Side-chain changes in a minibinder against a helix-turn-helix transcriptional regulator

The target was a helix-turn-helix transcriptional regulator from Betaproteobacteria, or possibly one domain of it: MPKKRPALICSDGHQARQLRHQLAMKQDEFWARIAVKQSAGSRYESDTNPLPIHVACMLHIAYGPSARAQKLVEWLRQSKTD

The starting design was a 73-residue minibinder: MISEEELSEETLKEAMIIILIAAIKEKFKESGPKEALEFFEEVLDGLDDGVARELAEELSEEIRELIEEEENN

Modelled complex:
Amino acid sequence: MPKKRPALICSDGHQARQLRHQLAMKQDEFWARIAVKQSAGSRYESDTNPLPIHVACMLHIAYGPSARAQKLVEWLRQSKTD
Amino acid sequence: MISEEELSEETLKEAMIIILIAAIKEKFKESGPKEALEFFEEVLDGLDDGVARELAEELSEEIRELIEEEENN
């Protein structure tokens, strides 16, 4: 049974918006780093669309502390094995 | 432990592939291959067009392997 998923640095679009503001990044710049369209990112930030789990994971890896990102990657790799 | 020294584009792309494969595997286990492919298509719709093309090729290989593993079980 896989371990519990590490807590993500952003669990919803409002937290992603807060993170972007903390980093002083423009919307297109912030979302492009994880290959998300600016228009999709805008919808996540406004709660027009819920933040998908894979996007939340990509944010964690791209912007989170390295040690936490590594733990998430390890957890994801365990999910791949059967 | 470190602030980002700017993940290389290559490293970030590799991490994205791992993340997406794990998410698609979860959908596959929950709902089968059809629902997993629909999820894959939704993922690609949200990605930047240039990057989406590169990732779609790599993800398609991984998804095809996943489907083949399922059929061998």
């Amino acid at each position: 049974m896989p371990k519990k998923r590490p807590a993500l640095i952003c669990s919803d679009g409002h937290q992603a918006r807060q993170l972007r503001h903390q980093l002083a990044m423009k919307q297109d710049e912030f979302w492009a780093r994880i290959a998300v369209k600016q228009s999709a990112g805008s919808r996540y930030e406004s709660d027009t669309n819920p933040l998908p789990i894979h996007v939340a994971c990509m944010l964690h890896i791209a912007y989170g502390p390295s040690a936490r990102a590594q733990k998430l990657v390890e957890w994801l790799r365990q999910s791949k094995t059967d | 432990m470190i602030s980002e020294e700017e993940l290389s584009e290559e490293t970030l792309k590799e991490a994205m592939i791992i993340i997406l494969i794990a998410a698609i595997k979860e959908k596959f286990k929950e709902s089968g291959p059809k629902e997993a492919l629909e999820f894959f298509e939704e993922v690609l719709d949200g990605l930047d067009d240039g990057v989406a093309r590169e990732l779609a090729e790599e993800l398609s290989e991984e998804i095809r392997e996943l489907i083949e593993e399922e059929e061998n079980n």

The modelled site on the target included a hydrophobic helical surface formed by Ile34, Ile53, Cys57, Met58, Ile61, Val73, Trp75 and Leu76. The helices also contributed Ala40, the polar Tyr44, His54 and Ser79, and the basic Arg33, Arg43, Arg77 and Lys80, while loops supplied Ala35, Val36, Lys37 and Pro52.

All structures, gains, losses and neutral effects described here were computed, not measured. Each trial changed binder residues in the running best, initially the starting design, which could not be placed reliably on the target.

Trial 1 made L7F and L47V at two loop leucines with no established contacts. As far as binding the target went, the pair was predicted to be neutral, and it was not kept. Both positions stayed hydrophobic, and the binder's placement stayed uncertain.

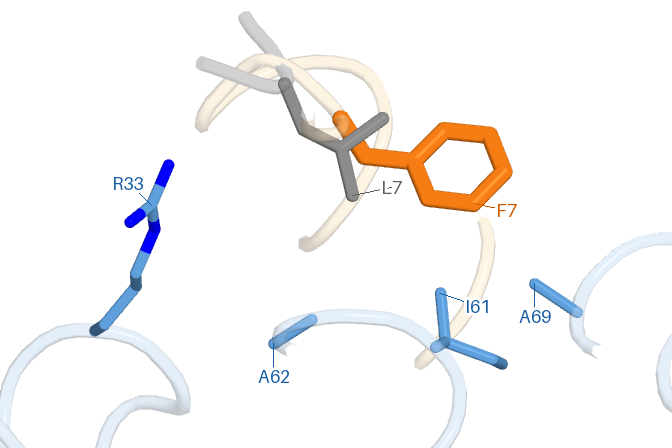
L7F, with the old side chain in gray, the new one in orange and target Arg33, Ile61, Ala62 and Ala69 in blue. Throughout, dashed lines are the polar contacts of just the one model drawn; a bond that most other predictions lack is treated as absent in the text.

Trial 2 made I19Q and K29Y in helix 1, where neither old residue had known partners. With these in place, the binder underperformed the running best in the predictions. No dependable pose emerged, although exchanging isoleucine for an amide may have removed useful hydrophobic surface.

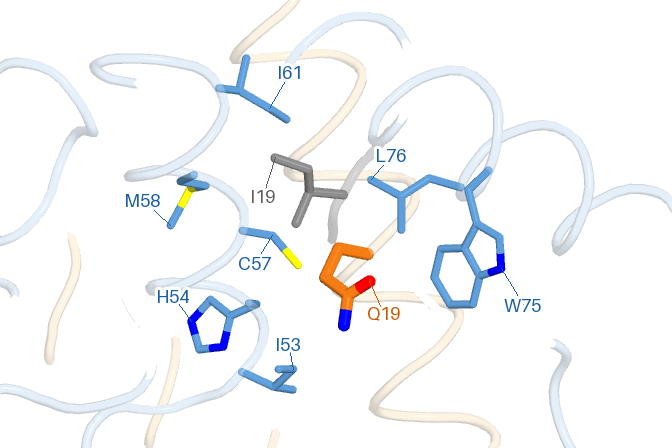
I19Q, shown with target His54, Cys57, Met58 and Leu76.

Trial 3 combined I19N in helix 1 with F39T in helix 2, replacing two hydrophobic residues whose contacts were unknown. Following these changes, the target was expected to be bound worse than by the running best. The pose remained unresolved, and either polar replacement could have cost packing, within the binder or against the target.

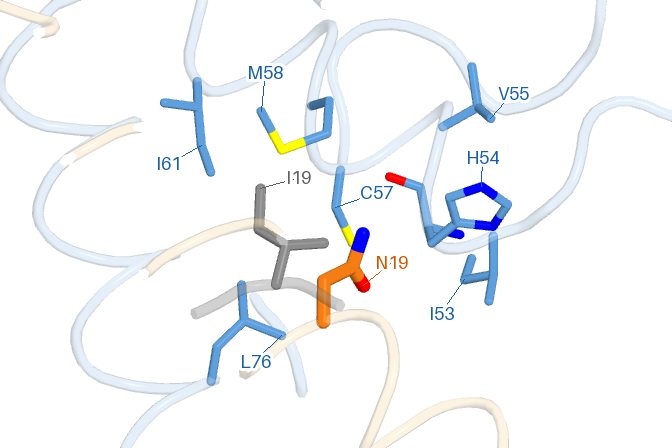
I19N, shown with target His54, Cys57, Met58 and Ile61.

Trial 4 made I19K in helix 1 and D45F in helix 2, again without known prior contacts. The pair weakened predicted affinity for the target. No contacts could be assigned, but a third loss involving a polar residue at binder position 19 suggested that it preferred a nonpolar one.

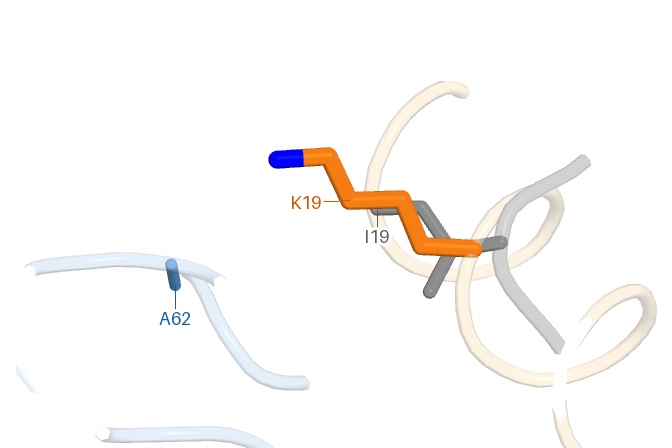
I19K and target Ala62, with the old binder laid onto the new pose.

Trial 5 made A15E and I18D at nonpolar helix 1 positions with undefined partners. With these in place, the modelled binder appeared to underperform the running best. Its placement was still doubtful, though the cost of burying carboxylates would be one plausible reason.

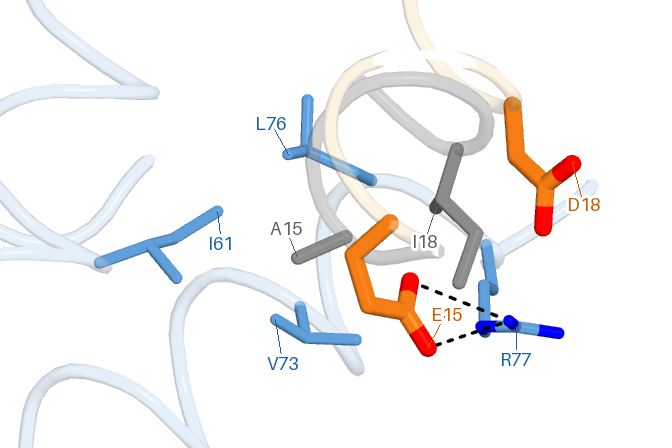
A15E and I18D, shown with target Ile61, Val73, Leu76 and Arg77.

Trial 6 made D45E in helix 2 and D49N in helix 3, at aspartates with no assigned contacts. For target binding, the pair was computed to be neutral. Lengthening one acid and neutralizing the other were mild changes, and they did not settle the pose.

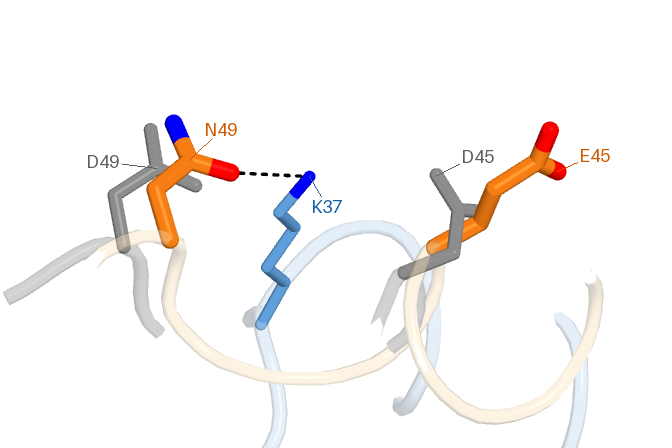
D45E and D49N, shown with target Lys37.

Trial 7 made K29E in helix 1 and E41D in helix 2, where the original contacts were also unknown. With both in place, the binder was predicted to match the running best. It still lacked a clear pose, but tolerance of a charge reversal suggested that binder Lys29 contributed little.

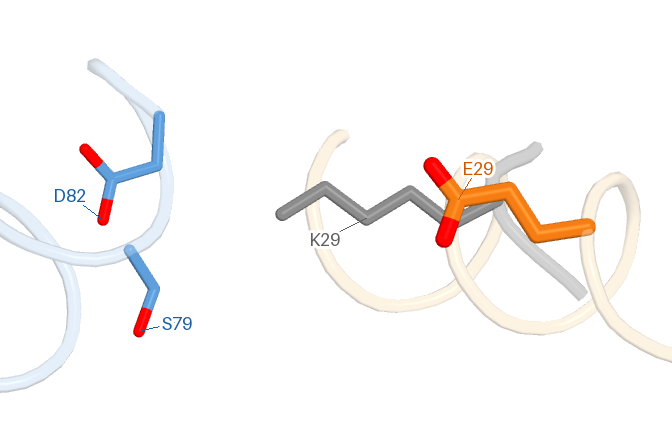
K29E, shown with target Ser79 and Asp82.

Trial 8 made M1W at the amino terminus and M16F in helix 1, replacing methionines without established partners. Following these changes, the target was expected to be bound about as well as by the running best. The added aromatic surface did not define an interface.

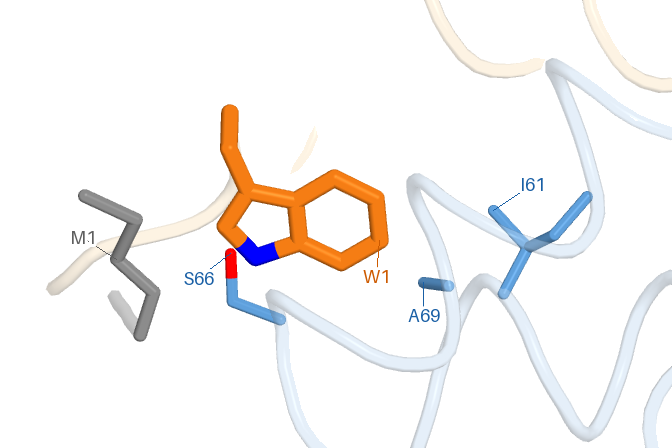
M1W and target Ile61, Ser66 and Ala69, with the old binder laid onto the new pose.

Trial 9 made L7K in the opening loop and L12E in helix 1, at leucines whose contacts were undetermined. The pair lowered computed affinity for the target. The pose stayed uncertain, so a need for hydrophobic side chains at one or both positions could only be inferred.

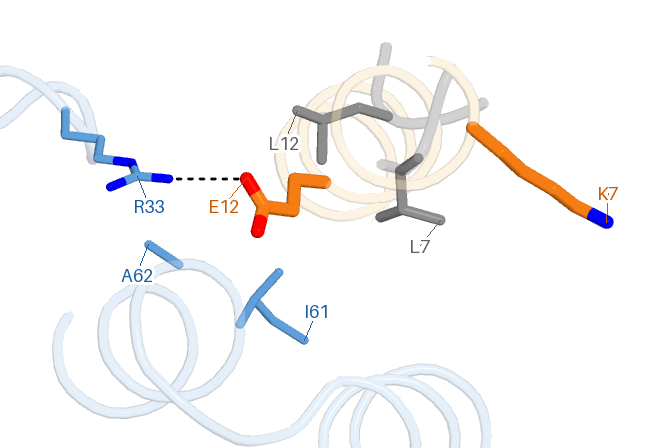
L12E and L7K with target Arg33, Ile61 and Ala62, the old binder laid onto the new pose.

Trial 10 made I19Q, L20H, K25W and K29L, all at helix 1 residues with no known partners. So changed, the modelled binder appeared to fall short of the running best. No reliable contacts explained this, but new hydrophobic groups at positions 25 and 29 seemingly did not make up for those lost at 19 and 20.

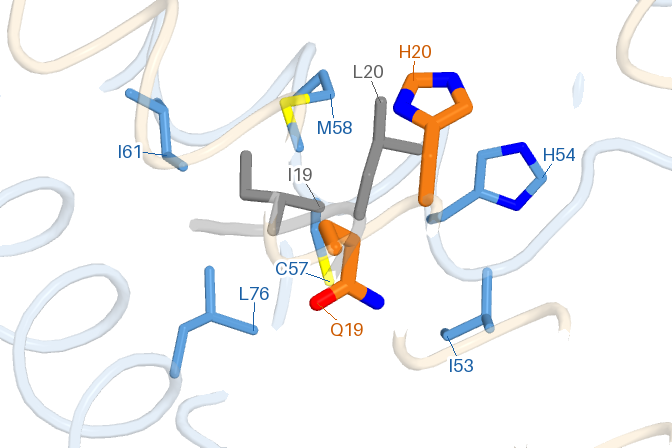
I19Q and L20H, shown with target Ile53, His54, Cys57 and Met58.

Trial 11 combined I2Y and D48Y in loops with A22M in helix 1 and V43T in helix 2, none at a residue with defined contacts. As far as predicted binding went, the set was neutral. The binder remained unplaced, and small opposing effects could not be excluded.

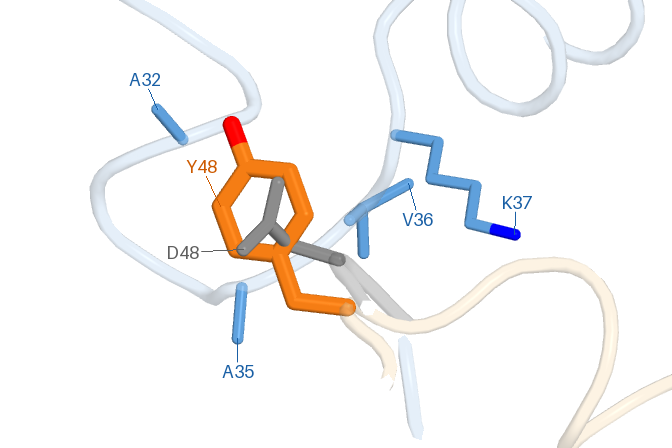
D48Y, shown with target Ala32, Ala35, Val36 and Lys37.

Trial 12 made I2N and D48F at the same two loop residues of unknown role. With these in place, the binder roughly matched the running best in the calculations. The pose was again unresolved, and both positions seemed to tolerate quite different side chains.

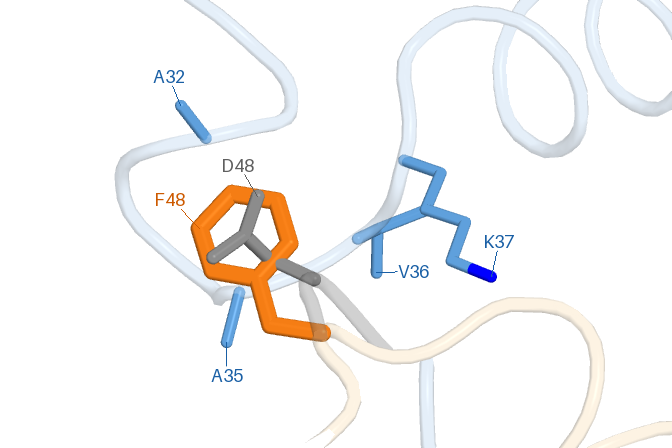
D48F, shown with target Ala32, Ala35, Val36 and Lys37.

Trial 13 made L12E, A15R and I19T in helix 1 and D48L in a loop, all without known prior contacts. Afterward, the target was expected to be bound less well than by the running best, which was still the starting design. There was no trustworthy pose, but positions 12, 15 and 19 share a helical face, and making it polar was the likely cost.

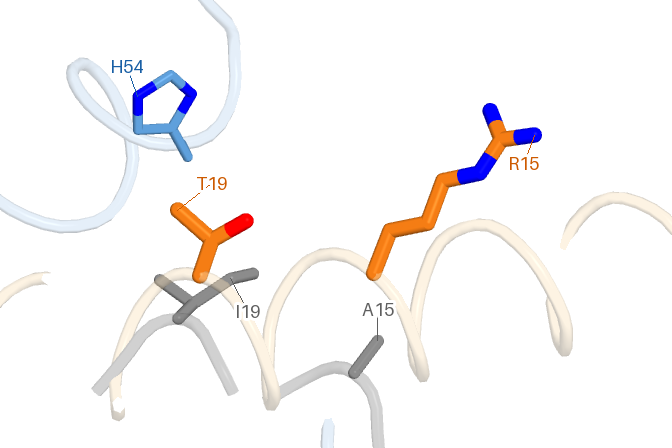
I19T and A15R with target His54, the old binder laid onto the new pose.

Trial 14 made L12F and I19A in helix 1, where the old residues had no assigned partners. The pair greatly improved predicted affinity for the target and was carried forward. The binder now took a defined pose, with its Phe12 against target Ile34 and Met58 and its Ala19 against target His54. The aromatic ring may have covered a hydrophobic patch, while alanine, small but still nonpolar, may have let the helix approach more closely. Neither change was tested alone.

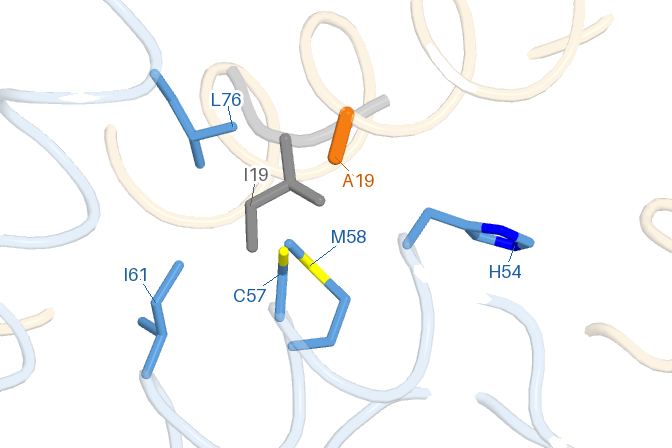
I19A, shown with target His54, Cys57, Met58, Ile61 and Leu76.

Trial 15 made E5H, F12M, A15L and F39I. Binder Glu5 had formed a salt bridge with target Arg77, and Phe12 had rested on target Ile34 and Met58. Binder Ala15 had only grazed target Met58, Ile61 and Leu76, and Phe39 had lain against target Pro52. With all four in place, the modelled binder appeared to fall far below the running best, and the set was dropped. The defined pose was lost. Removing two aromatic contacts and a salt bridge at once may have been responsible, but no single change could be blamed.

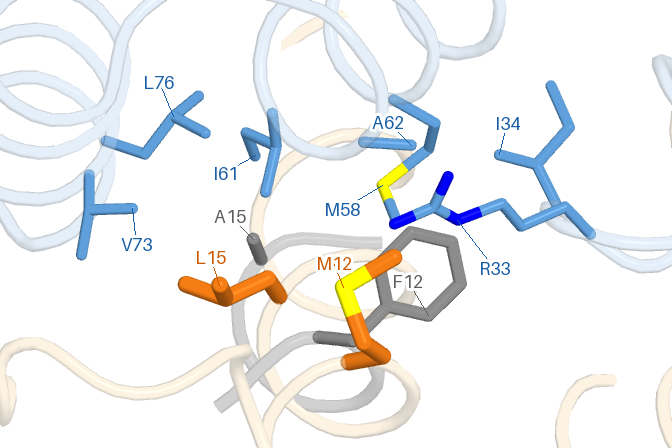
F12M and A15L, shown with target Ile34, Met58, Ile61, Val73 and Leu76.

Trial 16 made I18V and L20V in helix 1. Binder Ile18 had packed against target Leu76, Arg77 and Lys80, and Leu20 against target His54. For target binding, the pair was predicted to be detrimental, and it was not kept. Binder Val20 still met target His54, whereas Val18 reached target Leu76 and Lys80 but no longer Arg77. The shorter reach at position 18 was thus the more likely cause.

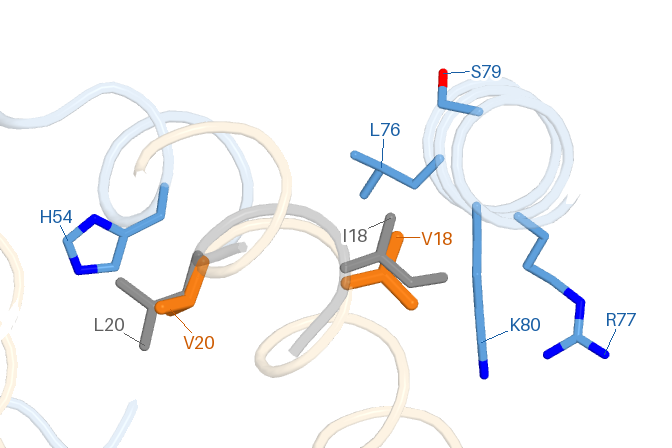
I18V and L20V, shown with target His54, Leu76, Arg77 and Lys80.

Trial 17 made E5G, M16L, A22I and G46D. Binder Glu5 had paired with target Arg77, Met16 had touched target Met58, and Ala22 had made no consistent contact. Binder Gly46, in helix 2, had shared a backbone-to-backbone hydrogen bond with target Lys37. With these changes in place, the binder was predicted to outperform the running best, and all four were carried forward.

Binder Asp46 kept the backbone bond and added packing against target Ala40, a salt bridge to target Arg43 and a hydrogen bond to target Tyr44. Binder Ile22 reached target Trp75, Leu16 stayed on target Met58, and Gly5 had no lasting contact. A carboxylate suits neighbouring arginine and tyrosine donors, as isoleucine suits an indole ring, so these additions together probably outweighed the lost salt bridge.

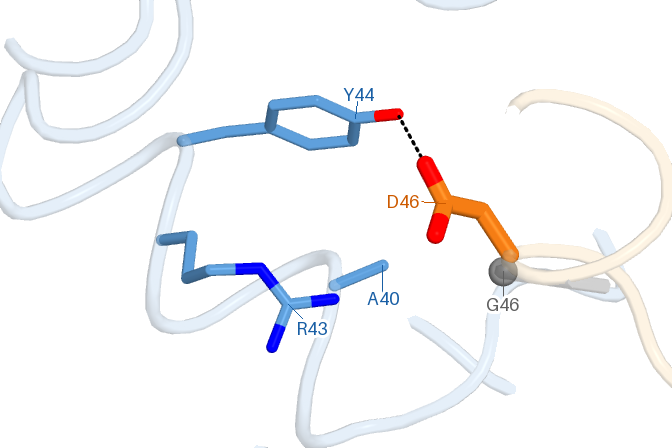
G46D, shown with target Ala40, Arg43 and Tyr44.

Trial 18 made A15L and L20V. Binder Ala15 had been in marginal contact with target Met58, Ile61 and Leu76, and Leu20 had lain against target His54. Following these changes, the target was expected to be bound better than by the running best, and both were kept. Binder Leu15 packed against target Met58, Ile61 and Val73, while Val20 remained on target His54. Elsewhere, binder Phe12 gained target Ala35, while Glu14 lost its packing against target Arg77 and Ala19 its contact with target Cys57.

Leucine probably filled hydrophobic space that alanine had left open, although its effect was not isolated. Both changes had earlier appeared in losing sets, which showed how poorly a combined result can speak for one member.

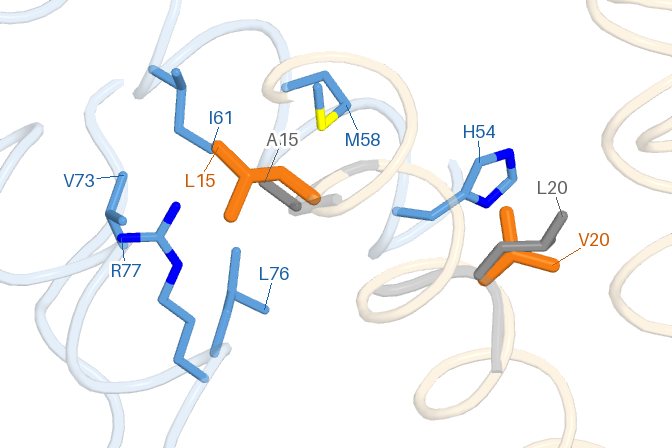
A15L and L20V, shown with target His54, Met58, Ile61 and Val73.

Trial 19 made A23V and D46Y. Binder Ala23 had sat against target His54, and Asp46 had engaged target Lys37, Ala40, Arg43 and Tyr44. The pair sharply weakened predicted affinity and was discarded. The binder could no longer be placed with confidence. Tyrosine could not have retained the salt bridge, and a branched valine may have crowded target His54, so either or both could have caused the loss.

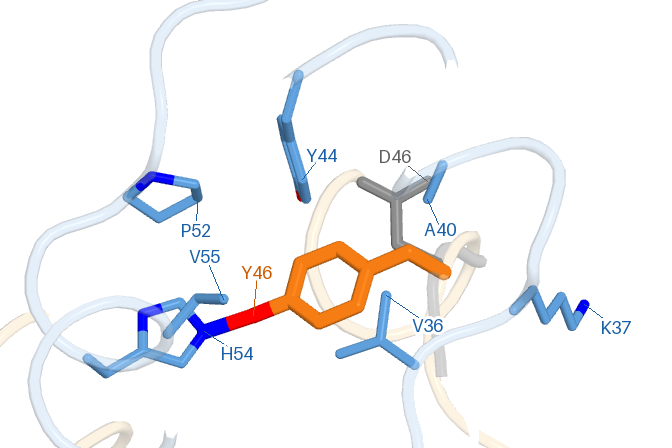
D46Y, shown with target Lys37, Ala40, Tyr44 and His54.

The best design overall came from trial 18 and carried E5G, L12F, A15L, M16L, I19A, L20V, A22I and G46D. It had a confidently modelled interface and was predicted to bind far better than the start. Its sequence was: MISEGELSEETFKELLIIAVIIAIKEKFKESGPKEALEFFEEVLDDLDDGVARELAEELSEEIRELIEEEENN

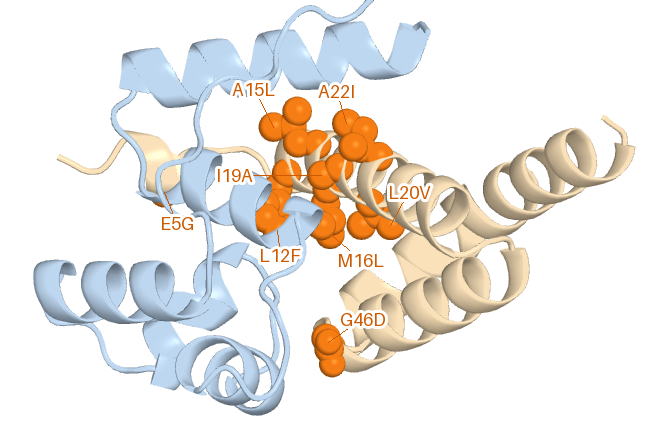
The whole final complex, with the target in pale blue, the binder in pale orange and side chains that differ from the start as orange spheres.

The predictions favored a nonpolar face on binder helix 1, with side chains sized to the surface opposite. The large Phe12, Leu15 and Leu16 gathered around target Met58, Ile18 spanned target Leu76, Arg77 and Lys80, and Ile22 met target Trp75. The smaller Ala19, Val20 and Ala23 faced target His54. Binder Leu7, Phe39 and Val43 extended this packing to target Ile61, Pro52 and His54, respectively.

Around that core, the favored design set acids against basic residues, with binder Glu14, Asp46 and Asp49 forming salt bridges to target Arg77, Arg43 and Lys37, respectively. Hydrogen bonds involving the backbone tied binder Asp45 and Asp46 to target Lys37, and Asp48 to target Ala35, which binder Val51 also touched. Although every change was tested in combination, the predictions argued against charge at binder positions 12, 15 and 18, polar residues at 19, shortening Ile18, giving up the aromatic rings at 12 and 39, and adding bulk at 23 while replacing Asp46 with an aromatic residue.